The nanobody in this case study, a single antibody domain, binds its target mainly through its second and third binding loops, CDR2 and CDR3, with a smaller contribution from CDR1 and the framework. The target is a DsrE family protein from Pseudomonadota. Structures and outcomes alike are computed: each change in binding reflects how a structure prediction model scores the variant's interface, not a laboratory measurement.

Target, DsrE family protein: MGTAKTLVVLGRHDHTEAMRVAAGLTIFGHAVRLILMGGPVADTPENAVQAESLELADVEPETTVPDQGLPYLDTAALAAALATAEAVISL
Starting nanobody: QVQLQESGGGLVQPGGSLRLSCSASGSSFSPDAMGWYRQALGKQRELVANINSDGRTRYIDSVKGRFTISRDNAKNMVYLQMNSLKPEDTAVYFCNAFNLKIDDDFEYYEYWGQGTQVTVSS

Structure prediction before any mutation:
């Protein structure tokens, strides 16, 4: 096992898959940030299942969409998150 | 390319047991994590359990204490021992394998098997 890393998962095109992958990546012991972009997360059964997986994995999703009840990242904060990431996965 | 092959599914009565096996093959493939997802008819695919190369495991709450995931790193095999099976466990079970390399070159690969049916019925 290599040194623990900071990973960022961007949910740009498929929020459901981004949530699933982010939760799954935590099995490696890396710090994982999930940043949901492009719009609010739809209230669907699919997303509810993945939200439960994120809770199990202790991943609190972040968002670039204001007023969603999630930690919000403006443009500067997003740029900072990406600059500190050791790997970025865009989904 | 990388191929995953599941086996061990079948029909079993409530309270019974099954053991699923999955092998990963392909040139030089050595997965960092392997695991199982399941999809019941009309439901979404959900994680059941996964295990990394160091033996760290994760289970969803509904299977804890009943299911045990294990792996044989030398053979690139993952197993899911399913005990005390309930009708709610009826689903297609998919093997999953996962490579992540983040040192100098970032590589992310995820692979899926074709699925094996588990049916728990009285």
């Amino acid at each position: 096992m290599g040194t623990a890393k900071t990973l960022v998962v961007l949910g740009r095109h498929d929020h459901t898959e981004a949530m699933r992958v982010a939760a799954g990546l935590t099995i490696f012991g890396h710090a994982v940030r999930l940043i949901l972009m492009g719009g609010p997360v739809a209230d669907t059964p699919e997303n509810a299942v993945q939200a439960e997986s994120l809770e199990l994995a202790d991943v609190e999703p972040e968002t670039t969409v204001p007023d969603q009840g999630l930690p919000y990242l403006d443009t500067a904060a997003l740029a900072a998150a990406l600059a500190t990431a050791e790997a970025v996965i865009s989904l | 390319q990388v191929q995953l092959q599941e086996s061990g599914g079948g029909l079993v009565q409530p309270g019974g047991s099954l053991r699923l096996s999955c092998s990963a093959s392909g040139s030089s493939f050595s997965p960092d994590a392997m695991g199982w997802y399941r999809q019941a008819l009309g439901k979404q695919r959900e994680l059941v359990a996964n295990i990394n190369s160091d033996g760290r495991t994760r289970y969803i709450d509904s299977v804890k204490g009943r299911f045990t995931i294990s792996r044989d790193n030398a053979k690139n095999m993952v197993y899911l021992q399913m005990n005390s099976l309930k009708p709610e466990d009826t689903a297609v079970y998919f093997c999953n394998a996962f490579n992540l390399k983040i040192d100098d070159d970032f590589e992310y690969y995820e692979y899926w098997g074709q699925g094996t049916q588990v049916t728990v019925s009285s």

Residues are numbered sequentially along each chain as shown. In the starting model, the binder's Asp32 and Ala33 (CDR1) and Phe98 and Leu100 (CDR3) gather around the target's Phe28, at the end of a helix, and the two CDR3 residues also reach Leu25. In CDR2, Asn50, Asn52, Arg56 and Arg58 line up along target residues 23 to 27, with several hydrogen bonds to the target's backbone. Further along CDR3, Ile102, Phe106 and Tyr108 cover a greasy strand surface that includes Leu7, Ala87 and Ile89, and Glu110 pairs with Arg20 while lying close to the like-charged Glu17. Framework Gln44 touches Glu46. This design is the first baseline, against which each candidate is compared until another replaces it.

The first candidate carries L100M, in the middle of CDR3. Leu100 packs against the target's Leu25 and Phe28. The predicted effect is strongly negative, and the baseline stands. The model gives no reliable placement for Met100, and since both side chains are hydrophobic, the contacts do not explain the size of the loss.

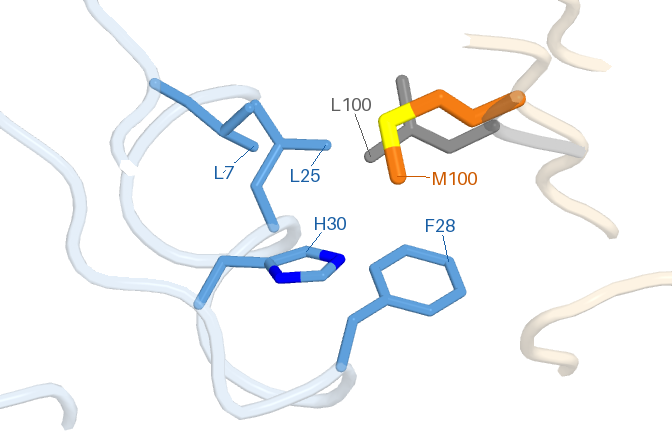
Close-up of L100M laid onto the baseline's pose, with the old side chain in gray, the new one in orange, and the target's Leu7, Leu25, Phe28 and His30 in blue. These views use one predicted model apiece and draw its polar contacts as dashes; the text goes by what most predictions agree on, which may be fewer bonds.

Next comes F106Y, late in CDR3, where Phe106 rests on the target's Ala87 and Ile89. The mutation is predicted to be tolerated, with no real change, so the baseline is kept. Tyr106 now lies against Glu86 and Ala87. It remains a large aromatic residue, which probably lets it cover much the same area.

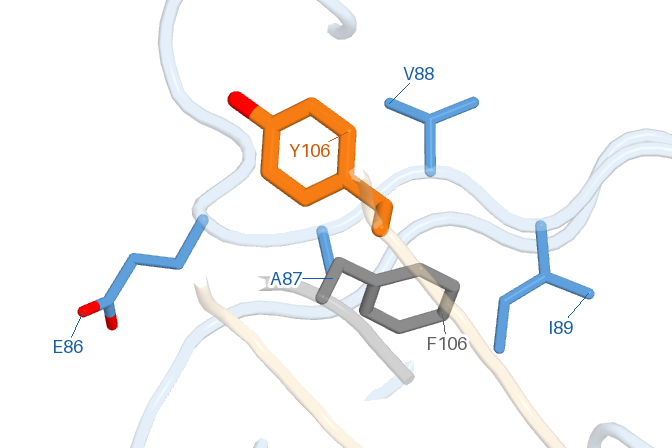
Close-up of F106Y beside the target's Glu86, Ala87, Val88 and Ile89.

N50V changes the start of CDR2, where Asn50 packs against the target's Ile27. It is predicted to be highly damaging and is not carried forward. No dependable pose emerges for Val50. A hydrophobic residue facing isoleucine might seem a fair match, so the known contacts leave this loss unexplained.

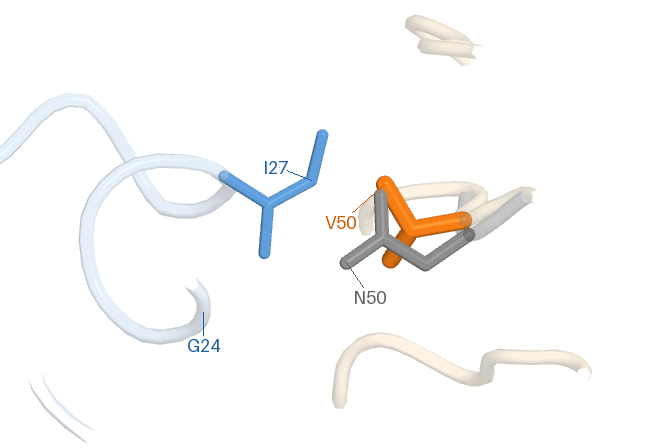
Close-up of N50V laid onto the baseline's pose, near the target's Gly24 and Ile27.

Three mutations arrive together in Y59F + L100N + Y108K. Tyr59 makes only marginal contact with the target's Leu56, Leu100 packs on Leu25 and Phe28, and Tyr108 packs on Val21 and Ile89. The candidate is predicted to bind far worse, and the baseline is unchanged. The new contacts cannot be read with confidence. Placing polar Asn100 and charged Lys108 against hydrophobic target residues may contribute, but the trio does not show which mutation matters.

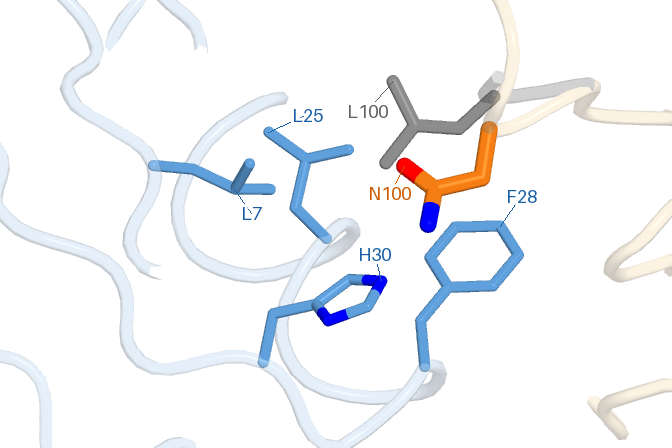
Close-up of L100N laid onto the baseline's pose, near the target's Leu7, Leu25, Phe28 and His30.

E110D shortens an acidic side chain at the end of CDR3. Glu110 forms a salt bridge with the target's Arg20 but also sits near the negative Glu17. The result is a clear predicted gain, and this candidate becomes the new baseline. Asp110 keeps the salt bridge without the close approach to Glu17; nearby, Tyr108 gains a hydrogen bond to Glu17 and Phe106 touches Leu7. Easing the repulsion between like charges is a likely reason.

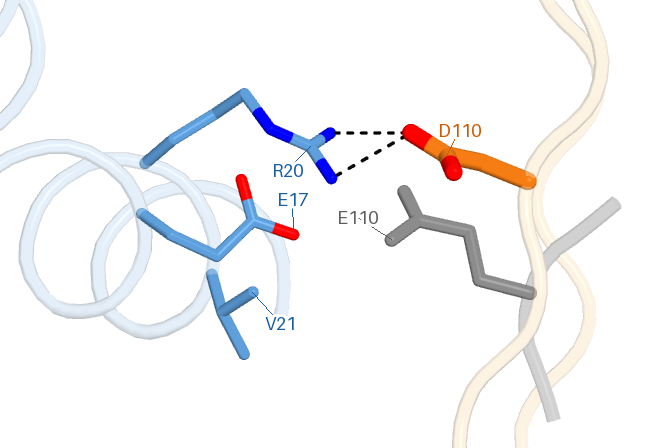
Close-up of E110D beside the target's Glu17, Arg20 and Val21.

N52T follows in CDR2. Asn52 hydrogen-bonds to the backbone of the target's Ile27. The predicted effect is neutral, and the baseline remains. Thr52 gives up that bond and packs on Ile27 and Phe28 instead, while Arg56 shifts its backbone hydrogen bond from Ile27 to Phe28 and Asn50 loses its contact with Ile27. The new packing probably offsets what is lost.

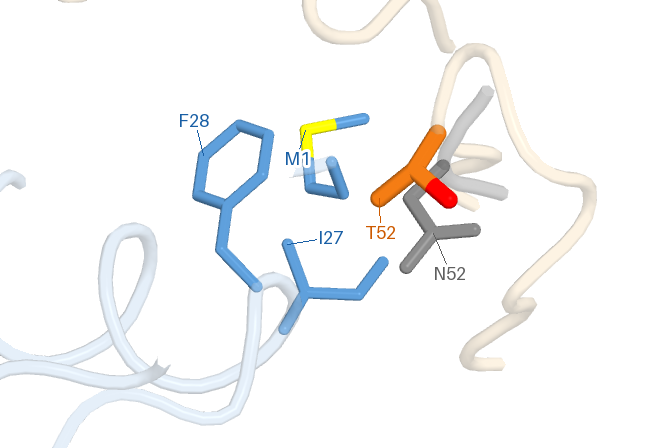
Close-up of N52T beside the target's Met1, Ile27 and Phe28.

Another trio, N50S + R56K + I102M, spans CDR2 and CDR3. Asn50 packs on the target's Ile27, Arg56 both packs on Ile27 and bonds to its backbone, and Ile102 covers Lys5, Leu7 and His30. A large loss is predicted, so none of the three is adopted. Without a trustworthy pose, the loss can be neither explained nor assigned to one mutation.

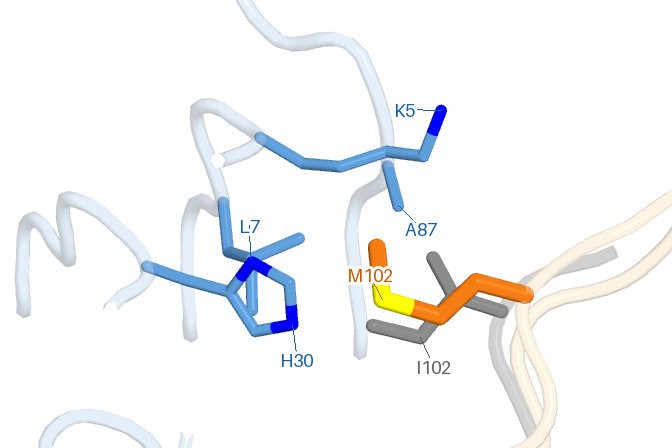
Close-up of I102M near the target's Lys5, Leu7, His30 and Ala87.

N52R returns to the CDR2 position where Asn52 hydrogen-bonds to the backbone of the target's Ile27. It is predicted to be severely damaging, and the baseline holds. Arg52 has no confidently modelled contacts. Its long, charged side chain is probably a poor match for the hydrophobic Ile27 and Phe28 nearby.

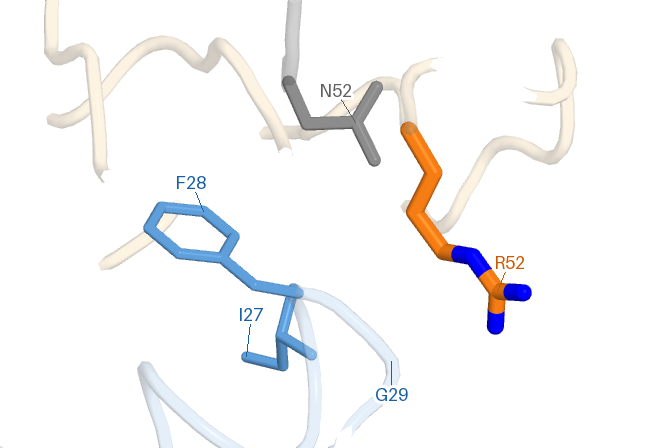
Close-up of N52R near the target's Ile27, Phe28 and Gly29.

Y108V alters CDR3 on its own. Tyr108 hydrogen-bonds to the target's Glu17 and packs on Val21, Ile89 and Leu91. The candidate is predicted to bind much worse, leaving the baseline in place. Val108 only grazes Val21, and contacts elsewhere shift too: Ile102 loses Leu7 and His30. The smaller side chain, with no hydroxyl, likely cannot replace either the packing or the hydrogen bond.

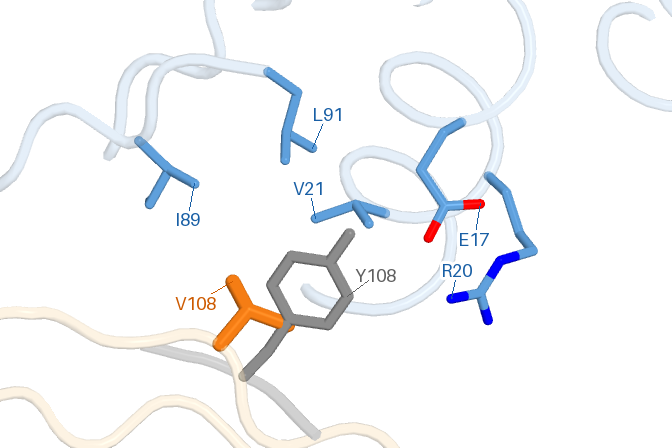
Close-up of Y108V beside the target's Glu17, Arg20, Val21, Ile89 and Leu91.

In N52Y + R58Y + F106Y, three positions become tyrosine. Asn52 bonds to the backbone of the target's Ile27; Arg58 bonds to the backbone of Ala23 and to Thr26, and packs on Thr26, Ile27, Leu56 and Ala57; Phe106 covers Leu7, Leu25, Ala87, Val88 and Ile89. The predicted effect is heavily negative, and the baseline persists. No clear pose results. Losing the charge and hydrogen bonds of Arg58 may matter, though the combination cannot prove it.

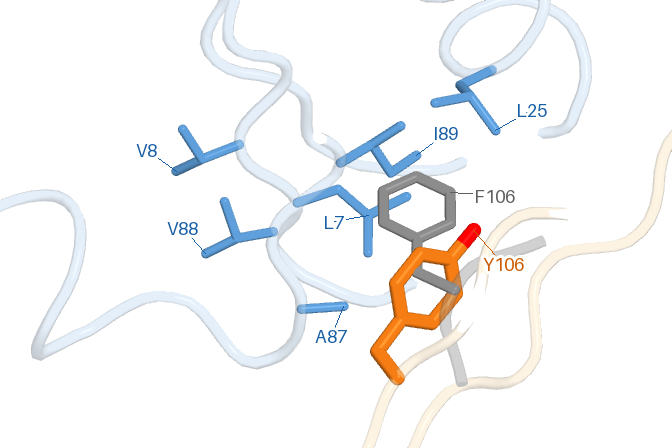
Close-up of F106Y near the target's Leu7, Val8, Leu25, Ala87, Val88 and Ile89.

A33Y + Y59L + Y108H touches all three loops. Ala33 packs on the target's Phe28, Tyr59 lies at the margin near Leu56, and Tyr108 bonds to Glu17 while packing on Val21, Ile89 and Leu91. This candidate, too, is predicted to be far weaker, and the baseline does not move. The modelled interface is too uncertain to yield contacts, so the cause stays open among the three.

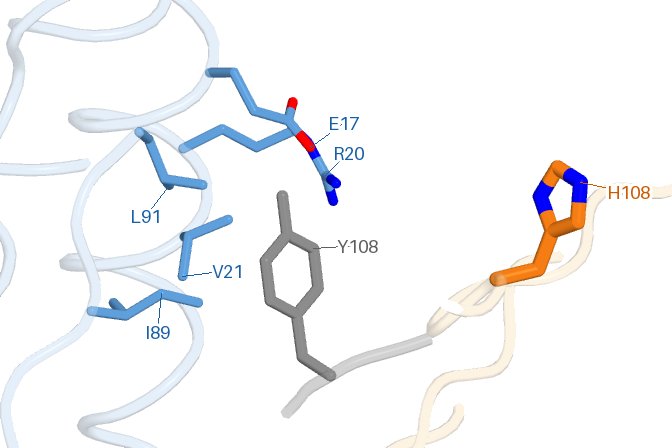
Close-up of Y108H laid onto the baseline's pose, near the target's Glu17, Arg20, Val21, Ile89 and Leu91.

L100Y revisits the center of CDR3, where Leu100 packs on the target's Leu25 and Phe28. The mutation is predicted to be advantageous, a clear improvement, and it enters the baseline. Tyr100 keeps both contacts and adds packing and a hydrogen bond to His30. Its larger, aromatic side chain with a polar hydroxyl plausibly accounts for the added reach.

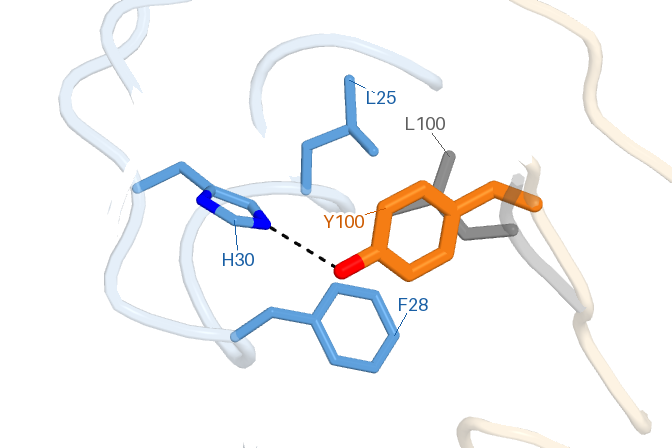
Close-up of L100Y beside the target's Leu25, Phe28 and His30.

F106I replaces an aromatic residue with a smaller, branched one. Phe106 packs on the target's Leu7, Leu25, Ala87, Val88 and Ile89. Predicted binding is essentially unchanged, and the baseline stays. Ile106 touches the same five residues, and its backbone hydrogen-bonds to that of Val88, while Ile102 loses Ala87. Retained hydrophobic contact probably explains the tolerance.

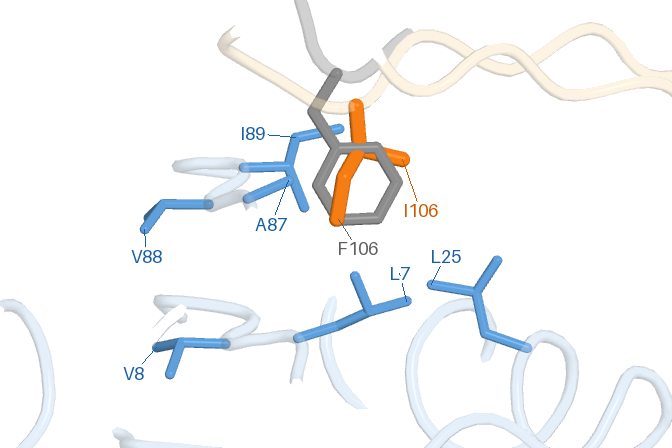
Close-up of F106I beside the target's Leu7, Val8, Leu25, Ala87, Val88 and Ile89.

N52T + F106I + Y109T combines two mutations already seen with a new one. Asn52 bonds to the backbone of the target's Ile27 and packs on Ile27 and Phe28, Phe106 packs on its five hydrophobic neighbors, and Tyr109 has no steady target contact. The trio brings a clear predicted gain and becomes the baseline. Thr52 and Ile106 preserve the packing, and Arg56 gains a bond to the backbone of Phe28, yet several small contacts vanish, including Asn50 with Ile27. The contacts do not account for the gain, and Y109T has not been tested alone.

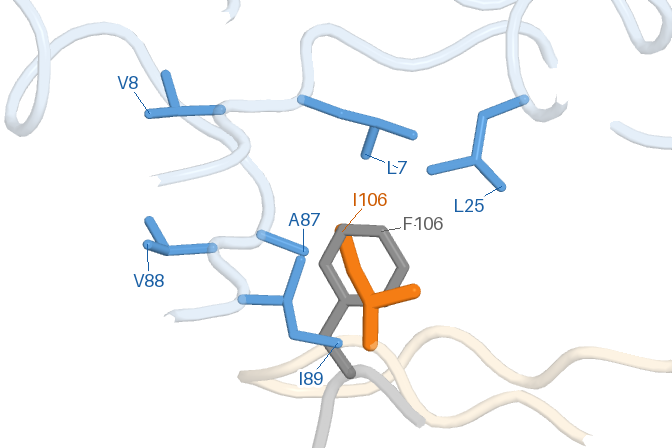
Close-up of F106I, from the triple mutant, beside the target's Leu7, Val8, Leu25, Ala87, Val88 and Ile89.

Y59S isolates the CDR2 position where Tyr59 comes just within reach of the target's Leu56. The mutation is predicted to be tolerated, with no meaningful change, and is not adopted. Ser59 has the same marginal contact, while Asp54 gains one with Met1. A side chain so little involved probably has little to lose.

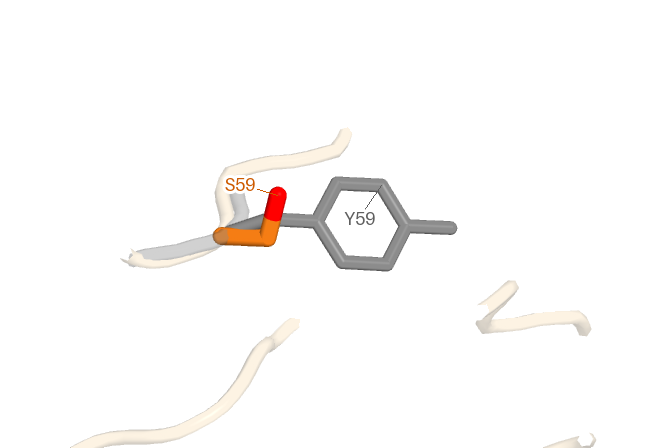
Close-up of Y59S, where no target residue lies close enough to be drawn.

R58Y tests another CDR2 position singly. Arg58 hydrogen-bonds to the backbone of the target's Ala23 and to Thr26, and packs on Thr26, Ile27, Leu56 and Ala57. A large predicted loss follows, and the baseline is retained. Tyr58 keeps packing on Ile27 and bonds to its backbone, but the other contacts go, along with some made by Asp32, Gln44 and Thr52. Tyrosine is probably too short and lacks the charge to do arginine's work here.

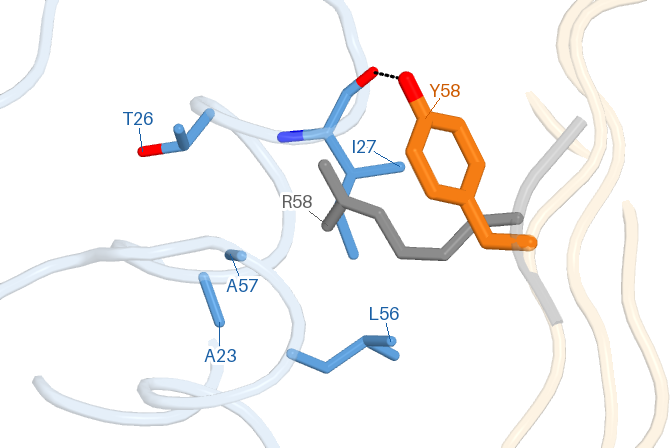
Close-up of R58Y beside the target's Ala23, Thr26, Ile27, Leu56 and Ala57.

I102L + I106F + Y108L changes three CDR3 residues facing the strands. Ile102 packs on the target's Lys5 and Leu7, Ile106 on Leu7, Leu25, Ala87, Val88 and Ile89, and Tyr108 on Val21, Ile89 and Leu91 with a bond to Glu17. The candidate is predicted to bind worse, though not drastically, and the baseline survives. Leu102 keeps its contacts, Phe106 now meets Val21 and Ile89, and Leu108 scarcely reaches Arg20 and Val21. Losing the tyrosine's hydrogen bond may contribute, but the mutations are not separated.

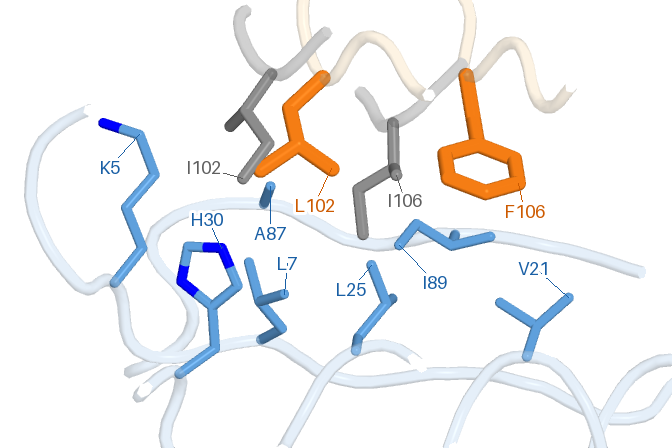
Close-up of I102L and I106F near the target's Lys5, Leu7, Val21, Leu25, His30, Ala87 and Ile89.

T109N swaps one small polar residue for another near the end of CDR3, where Thr109 has no steady contact with the target. The predicted effect is neutral, and the baseline is unchanged. Asn109 also makes no steady contact, though Asp54 touches Met1. With similar polarity and no direct role, little difference is expected.

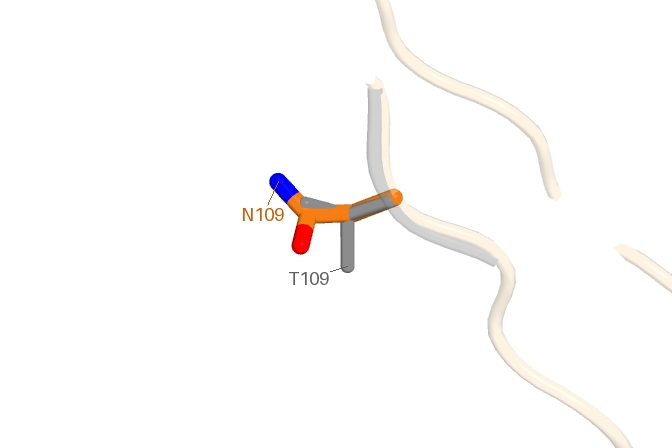
Close-up of T109N, where no target residue lies close enough to be drawn.

The best design overall is therefore the candidate that introduced N52T + F106I + Y109T on top of E110D and L100Y. It is predicted to bind far better than the starting nanobody, with a confidently modelled interface.

Final nanobody: QVQLQESGGGLVQPGGSLRLSCSASGSSFSPDAMGWYRQALGKQRELVANITSDGRTRYIDSVKGRFTISRDNAKNMVYLQMNSLKPEDTAVYFCNAFNYKIDDDIEYTDYWGQGTQVTVSS

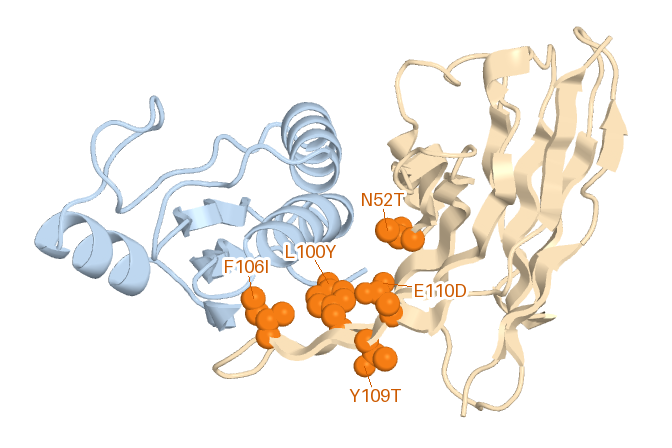
The whole final complex, with the target in pale blue, the binder in pale orange, and the side chains that differ from the start shown as orange spheres.

For this target, the predictions favor a CDR3 that is mostly hydrophobic but has polar groups at chosen points. Position 100 favors tyrosine, which packs on Leu25 and Phe28 and bonds to His30; methionine is predicted to be damaging there, so being hydrophobic is not enough. Position 106 needs bulk against the strands, and phenylalanine, tyrosine and isoleucine score alike when tested singly. Position 108 favors tyrosine, which joins packing to a hydrogen bond with Glu17. Valine alone is predicted to fail, and lysine, histidine and leucine appear only in losing combinations.

In CDR2, arginine at position 58 is the clearest requirement, since its hydrogen bonds and broad packing are not matched by tyrosine. Position 52 favors a small side chain: asparagine and threonine both serve, while arginine is predicted to be damaging. Position 50 favors asparagine over valine, for reasons the contacts do not reveal. At position 110, a short acid suits Arg20 better than a longer one, although in the final model Asp110 again lies near Glu17, so some repulsion may remain.

Positions 59 and 109 seem permissive, as single changes there have little predicted effect. Ala33, Arg56 and Ile102 were changed only alongside other residues, so keeping them is the cautious choice, not a proven need. What the predictions advise against is trimming Tyr108, replacing Arg58, or placing a long charged side chain beside Ile27 and Phe28.